The target is a DUF503 domain-containing protein from Proteinivorax, possibly one domain of it.

Target sequence: MRVLYLEMDFKIYQCESLKVKRNISNSLAEKLRNKFNVSVAQKHFPNQKNKFMLGICSVSINLQQLDKLRQRIVNYIDNSEHEIEVDAIHHEIL

Starting nanobody, numbered sequentially along the chain: EVQLVESGGGLVQAGGSLRLSCVASGIESFDGMLAWYRQPPGNERDWVATIGNRIIEYADSVKGRFTVSRDNAKNTLYLQMNSLEPEDTATYYCWDFDRDIWGQGTLVTVSS

Predicted starting complex, target first:
């Protein structure tokens, strides 16, 4: 069994509200779970109103399926919320 | 119909640079998510870099040394490879995510 771990750091353009940030993060996490059937964790930083992190994981016996899933997720994010930036992406296949 | 053709590969000394090109023909636009992969001799194809509308991502092994870019007017994807190491020796392929098509590849050999 192999595991994909994909981690993304987000910045929301001109966001000064923790509530708005959490709503965007929650919405994105829910959409990812529903579209890709992945596990998603959210991380927030108390002193940063415009940044959050998502950790995403999935399991498969097929490395190529995990790489393709990663690319589908990256493509989805690239085309989804127009007021977010992706500051960093990191992944591992374990 | 739609074809991707890589070029710019060759033999280069360690520490050297190469610029790869991937030209698309038979399409109206080459503007979706695109990627470079490489296949070292005797190994599986490895991901190198992805360029989308707002996301650019690199494999850890090439970060800081390689730069992916595109010229939409020429339907061309580029990979600038600097500070080349023998471990970068591979056949390099471009990949179009939306169409799920690959080029034929261009060979890069880095000698020490």
């Amino acid at each position: 069994m192999r595991v994909l771990y994909l981690e993304m750091d987000f910045k929301i353009y001109q966001c000064e509200s923790l509530k708005v940030k959490r709503n965007i993060s929650n919405s994105l996490a829910e959409k990812l779970r529903n579209k890709f059937n992945v596990s998603v964790a959210q991380k927030h930083f108390p002193n940063q109103k415009n940044k959050f992190m998502l950790g995403i994981c999935s399991v498969s016996i097929n490395l190529q399926q995990l790489d393709k899933l990663r690319q589908r997720i990256v493509n989805y994010i690239d085309n989804s919320e127009h007021e977010i930036e992706v500051d960093a992406i990191h992944h591992e296949i374990l | 119909e739609v074809q991707l053709v890589e070029s710019g590969g060759g033999l280069v000394q360690a520490g050297g640079s190469l610029r790869l090109s991937c030209v698309a023909s038979g399409i109206e636009s080459f503007d979706g998510m695109l990627a470079w992969y490489r296949q070292p001799p005797g190994n599986e194809r490895d991901w190198v870099a992805t360029i989308g509308n707002r996301i650019i991502e690199y494999a850890d092994s090439v970060k800081g040394r390689f730069t992916v870019s595109r010229d939409n007017a020429k339907n061309t994807l580029y990979l600038q490879m600097n500070s080349l190491e023998p471990e970068d020796t591979a056949t390099y392929y471009c990949w179009d995510f939306d169409r799920d098509i690959w080029g034929q590849g261009t060979l890069v050999t880095v000698s020490s």

All structures and outcomes here are computed, not measured, with each edit judged by how a structure prediction model scores the interface.

## Trial 1

Q: In the binder's CDR2, N53 and R54 both hydrogen-bond to target D78 through their backbones. N53 also bonds to target N79, and R54 to the backbone of target D78 and I84. What does N53K/R54K do?

A: The modelled interaction gets stronger, and this becomes the running best. Both lysines keep the backbone bonds, K53 still reaches target N79, and K54 trades its bonds to the target backbone for one at S80. These similar contacts do not explain the gain.

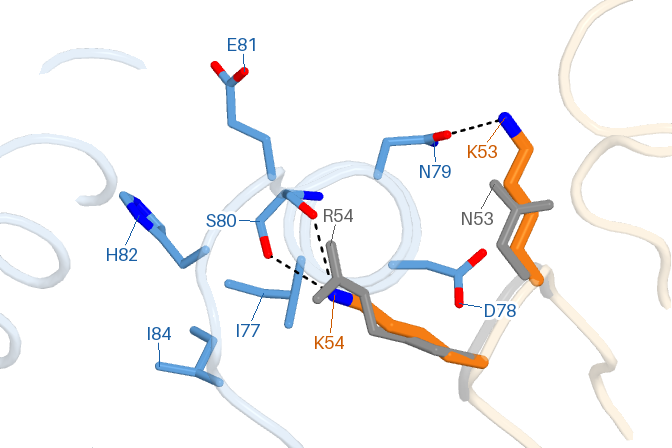
N53K/R54K near target D78, N79, S80 and I84, with old side chains gray, new ones orange and target residues blue. Only one of the repeated predictions is pictured each time, with dashes for its possible hydrogen bonds; only those that persist from model to model count as bonds in the text.

## Trial 2

Q: CDR2's I55 nestles against target V74, I77, D78 and V86. E57 forms a salt bridge with target R70, bonds to H91 and touches I89. How does I55T/E57D fare?

A: It is inferior by the score and is dropped. T55 adds a bond to target D78 and touches I89 but loses I77, while D57 retains only I89. A smaller, polar residue at 55 probably suits this hydrophobic patch less well, though D57 may contribute.

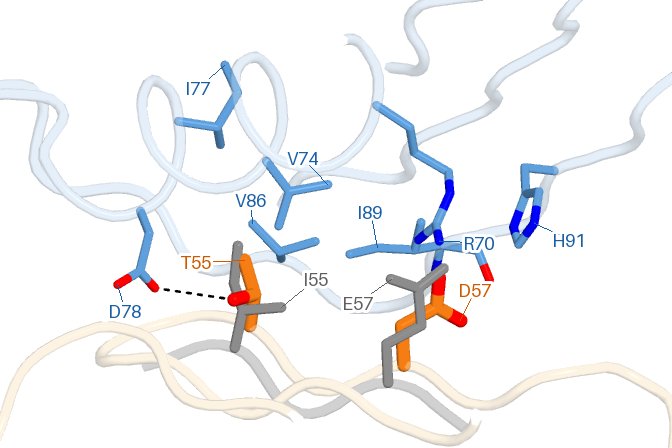
I55T/E57D beside target R70, V74, I77, V86 and I89.

## Trial 3

Q: CDR1's M33 rests on target Q71, V74 and N75. In CDR2, T50 bonds to target Q71, and K53 to D78 and N79. What follows from M33Q/T50S/K53Y?

A: The score is about level, so the running best stays. Q33 bonds to target Q71 and N75 but leaves V74, S50 keeps its bond, and Y53 lies against D78 and N79. Gains and losses may cancel.

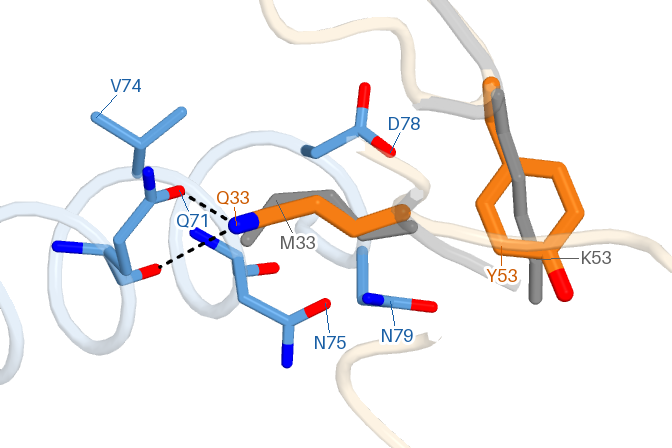
M33Q and K53Y with target Q71, V74, N75, D78 and N79.

## Trial 4

Q: K53 and K54 flank target D78, reaching N79 and S80 respectively, while E57 pairs with target R70. What comes of K53Q/K54W/E57Q?

A: By the model, binding is about as likely as before, and nothing is kept. Both backbone bonds to target D78 survive, W54 spreads onto E85 and V86, and Q57 hydrogen-bonds to R70 and H91. Backbone bonding may explain why such different side chains fit.

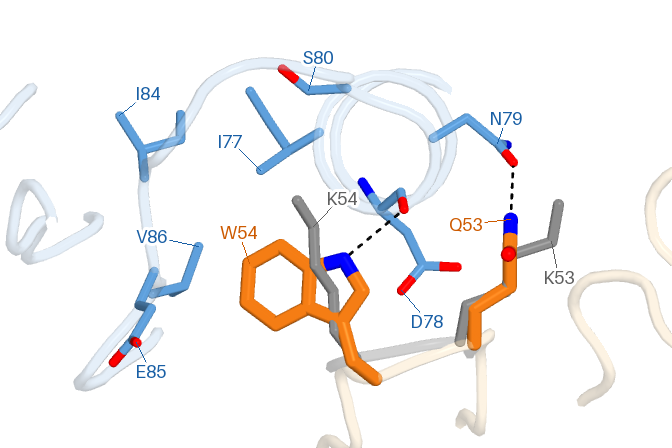
K53Q and K54W around target D78, N79, E85 and V86.

## Trial 5

Q: K53 and K54 hold target D78, and CDR3's D98 only grazes target N75. How does K53M/K54E/D98E compare?

A: It is far less likely to bind, by the model, and is discarded. No reliable binding geometry emerges. Repulsion between E54 and target D78 is plausible, but no edit is isolated.

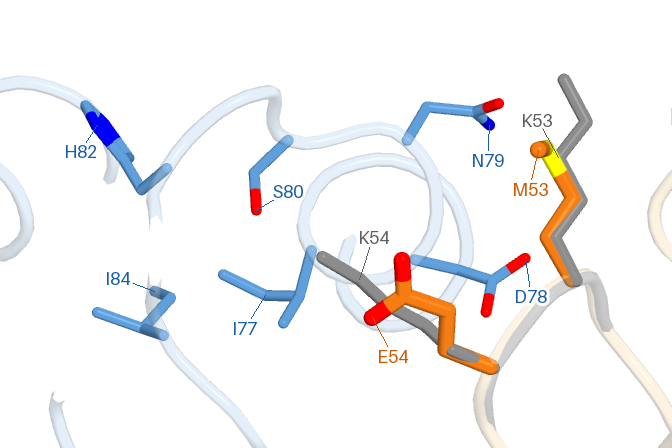
K53M and K54E overlaid on the earlier design's pose, near target D78, N79 and S80.

## Trial 6

Q: CDR2's G52 hardly meets target D78, while CDR3's F97 covers target Q71, R72 and N75. What is the effect of G52R/F97P?

A: The modelled interaction is essentially unchanged, as is the running best. R52 bonds to target Q71 and lies along V74, N75 and D78, though near the like-charged R70. P97 touches only Q71. The arginine may make up for the lost ring.

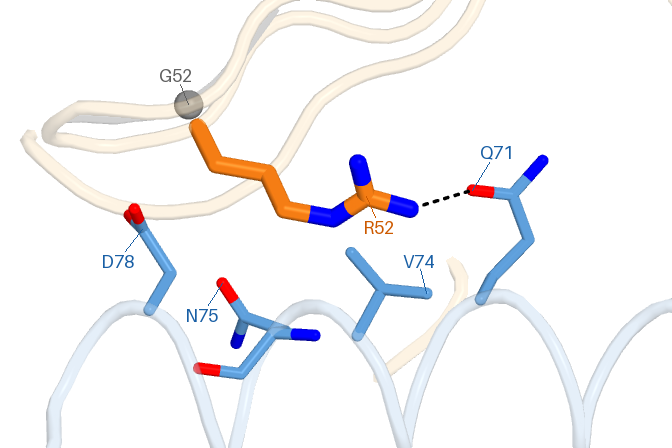
G52R among target Q71, V74, N75 and D78.

## Trial 7

Q: G52 has little contact with target D78, and E57 engages target R70, I89 and H91. What does G52A/E57S bring?

A: The variant is superior by the score and becomes the running best. A52 settles against target D78, and K54 gains a bond to that residue's backbone, while K53 lets go of N79. S57 merely brushes target I89, so the salt bridge is dispensable here. Alanine's methyl may fill a small gap, though the credit cannot be divided.

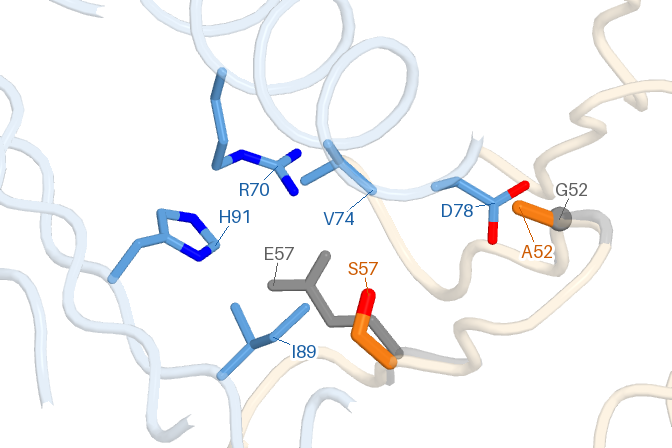
G52A/E57S with target R70, D78, I89 and H91.

## Trial 8

Q: K54 lies against target D78 and bonds to it in two ways, while S57 skims target I89. Where does K54Y/S57D lead?

A: The score hardly moves, and neither edit is kept. Y54 stays against target D78 with only its own backbone bond, D57 leans on I89, and I55 loses I77. These exchanges appear to matter little overall.

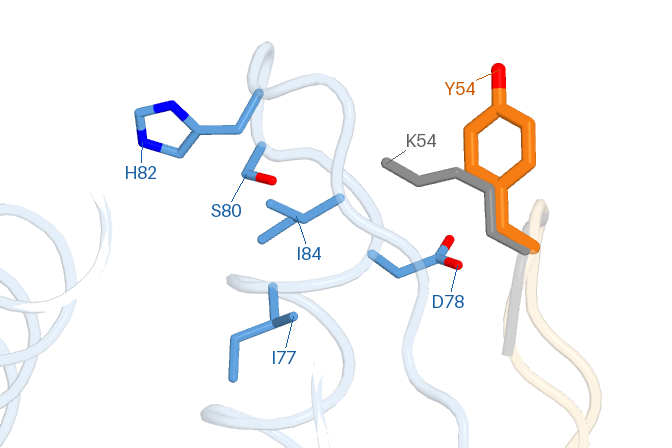
K54Y near target I77, D78, S80 and I84.

## Trial 9

Q: K54 sits on target D78, and CDR3's D100 forms a salt bridge with target K68. What about K54Y/D100E?

A: The modelled interaction gets weaker, so the running best stands. Y54 behaves as in trial 8, but E100 finds no lasting contact. Since K54Y was tolerated there, the lost salt bridge is the likelier cause: the longer acid may misplace its charge.

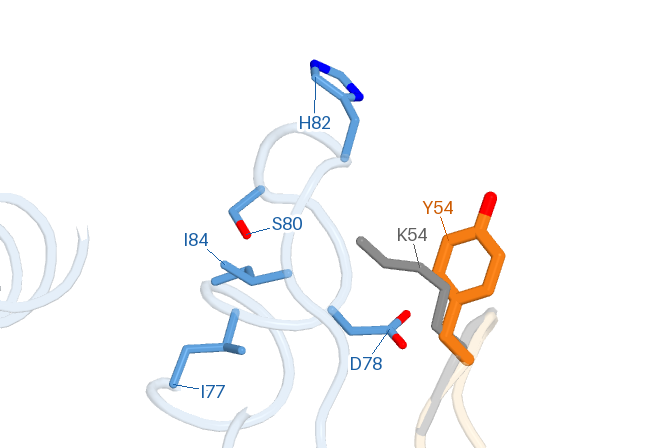
K54Y beside target I77, D78, S80 and I84.

## Trial 10

Q: K53 bonds through its backbone to target D78, and F97 lies over target Q71, R72 and N75. How does K53G/F97Q turn out?

A: It is greatly inferior by the score and is set aside. The model cannot place the binder with confidence. Glycine might loosen CDR2, or glutamine might remove useful nonpolar contact.

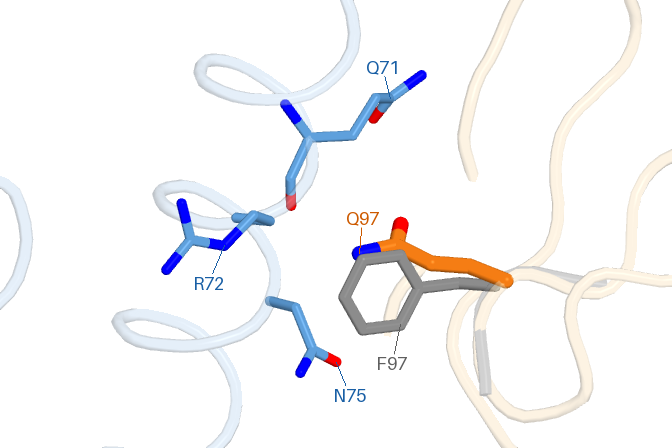
F97Q superimposed on the earlier design's pose, by target Q71, R72 and N75.

## Trial 11

Q: A52 abuts target D78, and F97 spans target Q71, R72 and N75. What results from A52K/F97L?

A: Binding becomes much less likely, by the model, and the pair is dropped. There is no dependable pose to interpret. Lysine might crowd target D78, but arginine was accommodated at 52 in trial 6, so size alone is an inadequate explanation.

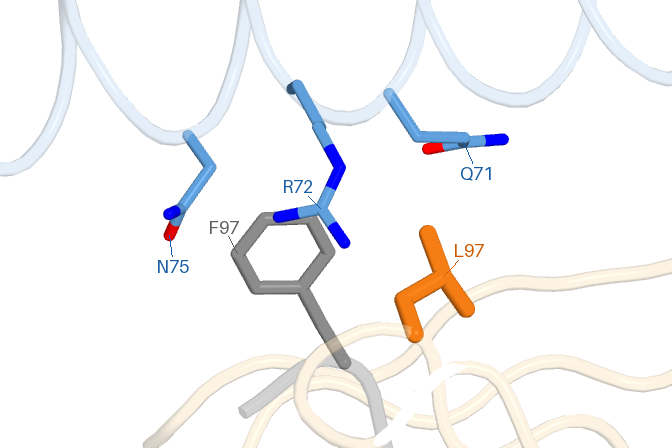
F97L with target Q71, R72 and N75.

## Trial 12

Q: With K54 against target D78 and F97 against target Q71, R72 and N75, what does K54N/F97S do?

A: The modelled interaction gets much weaker, and the running best remains. N54 adds a bond to target D78, but S97 scarcely reaches R72 and N75. Despite some new contacts elsewhere, M33 and I55 leave target V74, and A52 leaves D78. Poorer nonpolar packing probably outweighs the extra polar links.

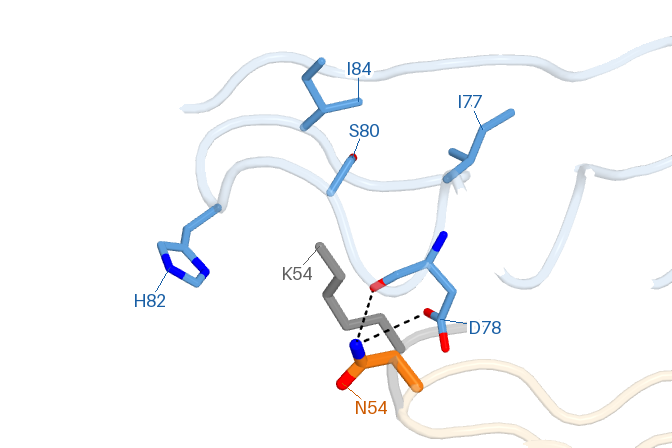
N54, from K54N, near target I77, D78, S80 and I84.

## Trial 13

Q: M33 contacts target Q71, V74 and N75, its CDR1 neighbour L34 has no consistent partner, and F97 contacts target Q71, R72 and N75. How does M33L/L34T/F97L fare?

A: It is more likely to bind, by the model, and takes over as the running best. L33 keeps methionine's partners, T34 stays off the target, L97 holds R72 and N75, and binder W95 gains target K68. The leucines may fit the helix more snugly, or T34 may act indirectly. F97L is tolerated here, casting suspicion on A52K in trial 11.

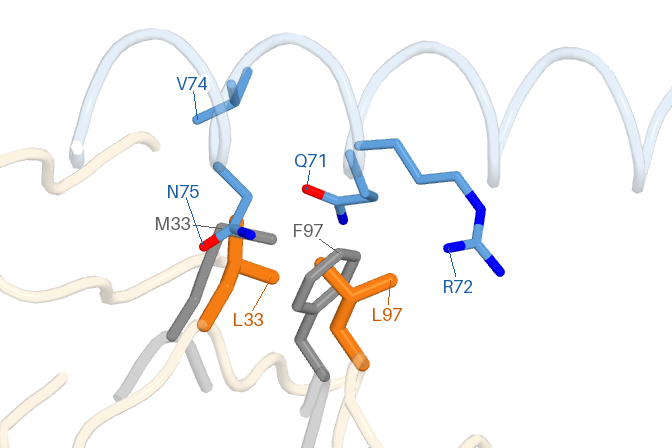
M33L and F97L against target Q71, R72, V74 and N75.

## Trial 14

Q: T34 makes no regular target contact, while K53 and K54 bond to target D78. What happens with T34L/K53R/K54R?

A: The variant is far inferior by the score and is not kept. R53 bonds to target N79 and R54 forms a salt bridge with D78, yet L33 loses target V74, W95 loses Q71 and L97 loses R72. Either the arginines or the restored L34 may shift the binder away from the helix.

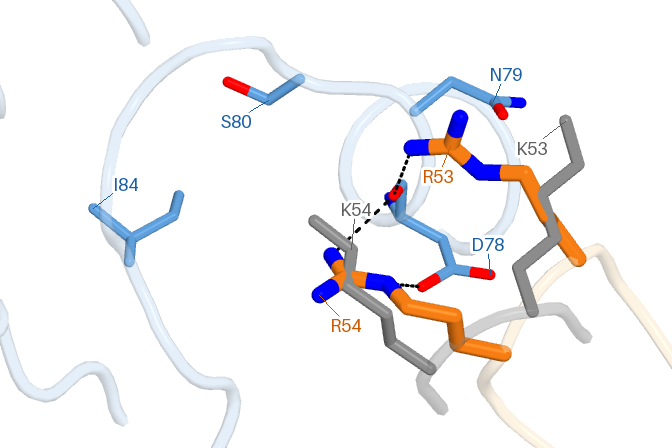
K53R and K54R around target D78, N79, S80 and I84.

## Trial 15

Q: A52 touches target D78, and I55 fits among target V74, I77, D78 and V86. What is the outcome of A52N/I55W?

A: By the model, binding is far less likely, so both edits are dropped. The binder's placement becomes uncertain. Tryptophan may be too bulky for isoleucine's site, although N52 could also interfere.

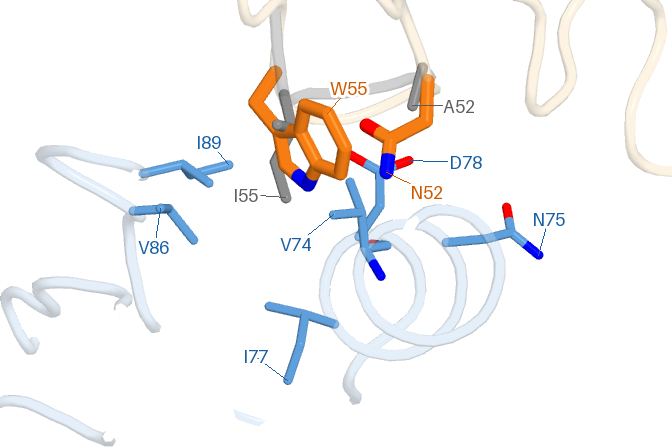
A52N/I55W laid over the earlier design's pose, near target V74, I77, D78 and V86.

## Trial 16

Q: L33 rests on target Q71, V74 and N75, and L97 on R72 and N75. How does L33H/L97N compare?

A: The modelled interaction weakens, leaving the running best in place. H33 keeps leucine's partners and adds a bond to target Q71, but N97 only grazes N75, and W95 loses target K68. Reduced CDR3 packing is a likely cause.

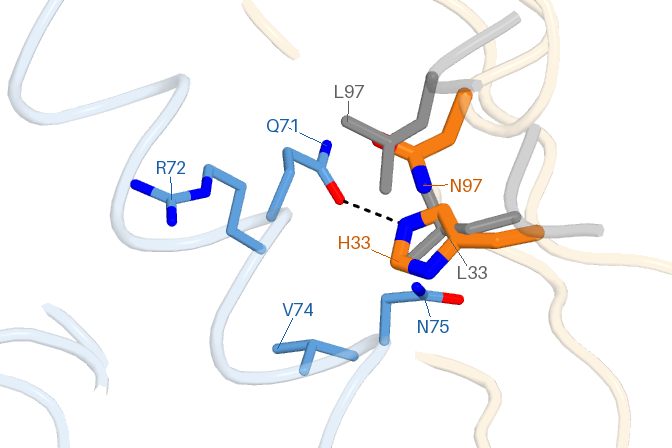
L33H/L97N with target Q71, R72, V74 and N75.

## Trial 17

Q: L33 meets target Q71, V74 and N75, while S57 and D98 lightly touch target I89 and N75 respectively. What does L33V/S57G/D98R give?

A: It is much inferior by the score and is discarded. V33 reaches only target N75, G57 still skims I89, R98 has no stable partner, and W95 loses target K68. Valine may be too short, and R98 may be unwelcome near a positively charged stretch of helix.

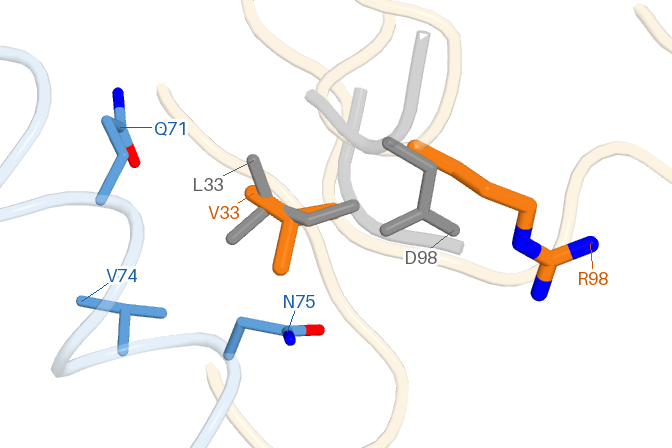
L33V and D98R near target Q71, V74 and N75.

## What the target wants

The best design overall comes from trial 13 and carries M33L/L34T/G52A/N53K/R54K/E57S/F97L. It is far superior to the start by the score, with a confidently predicted interface.

Final sequence: EVQLVESGGGLVQAGGSLRLSCVASGIESFDGLTAWYRQPPGNERDWVATIAKKIISYADSVKGRFTVSRDNAKNTLYLQMNSLEPEDTATYYCWDLDRDIWGQGTLVTVSS

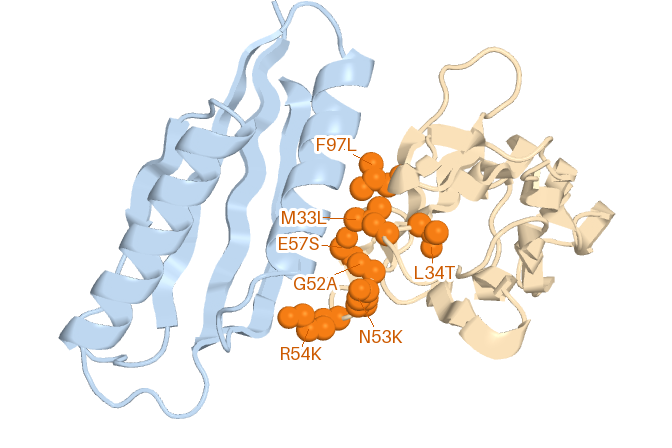
The whole final complex, with the target pale blue, the binder pale orange and side chains that differ from the start as orange spheres.

The predictions favor close packing along the target helix from D67 to N79, although edits always came in groups, leaving individual preferences tentative. Leucines at binder 33 and 97 cover target Q71, R72, V74 and N75, and I55 fills the hydrophobic patch around V74, I77 and V86. Target D78 takes backbone bonds from binder 53 to 55, with alanine favored at 52 and lysines at 53 and 54. D100 supplies a short acid for target K68.

Binder Y37 bonds to target D67 and Q71, W47 lies on R70 and H91, and W95 on K68 and Q71, though none was varied. T50 offers a hydroxyl to target Q71. Position 57 needs no charge, and threonine is favored at 34 despite lacking contact.

The predictions argue against polar replacements at 97, threonine or tryptophan at 55, valine at 33 and glutamate at 54 or 100, and against buying extra hydrogen bonds or salt bridges at the expense of packing.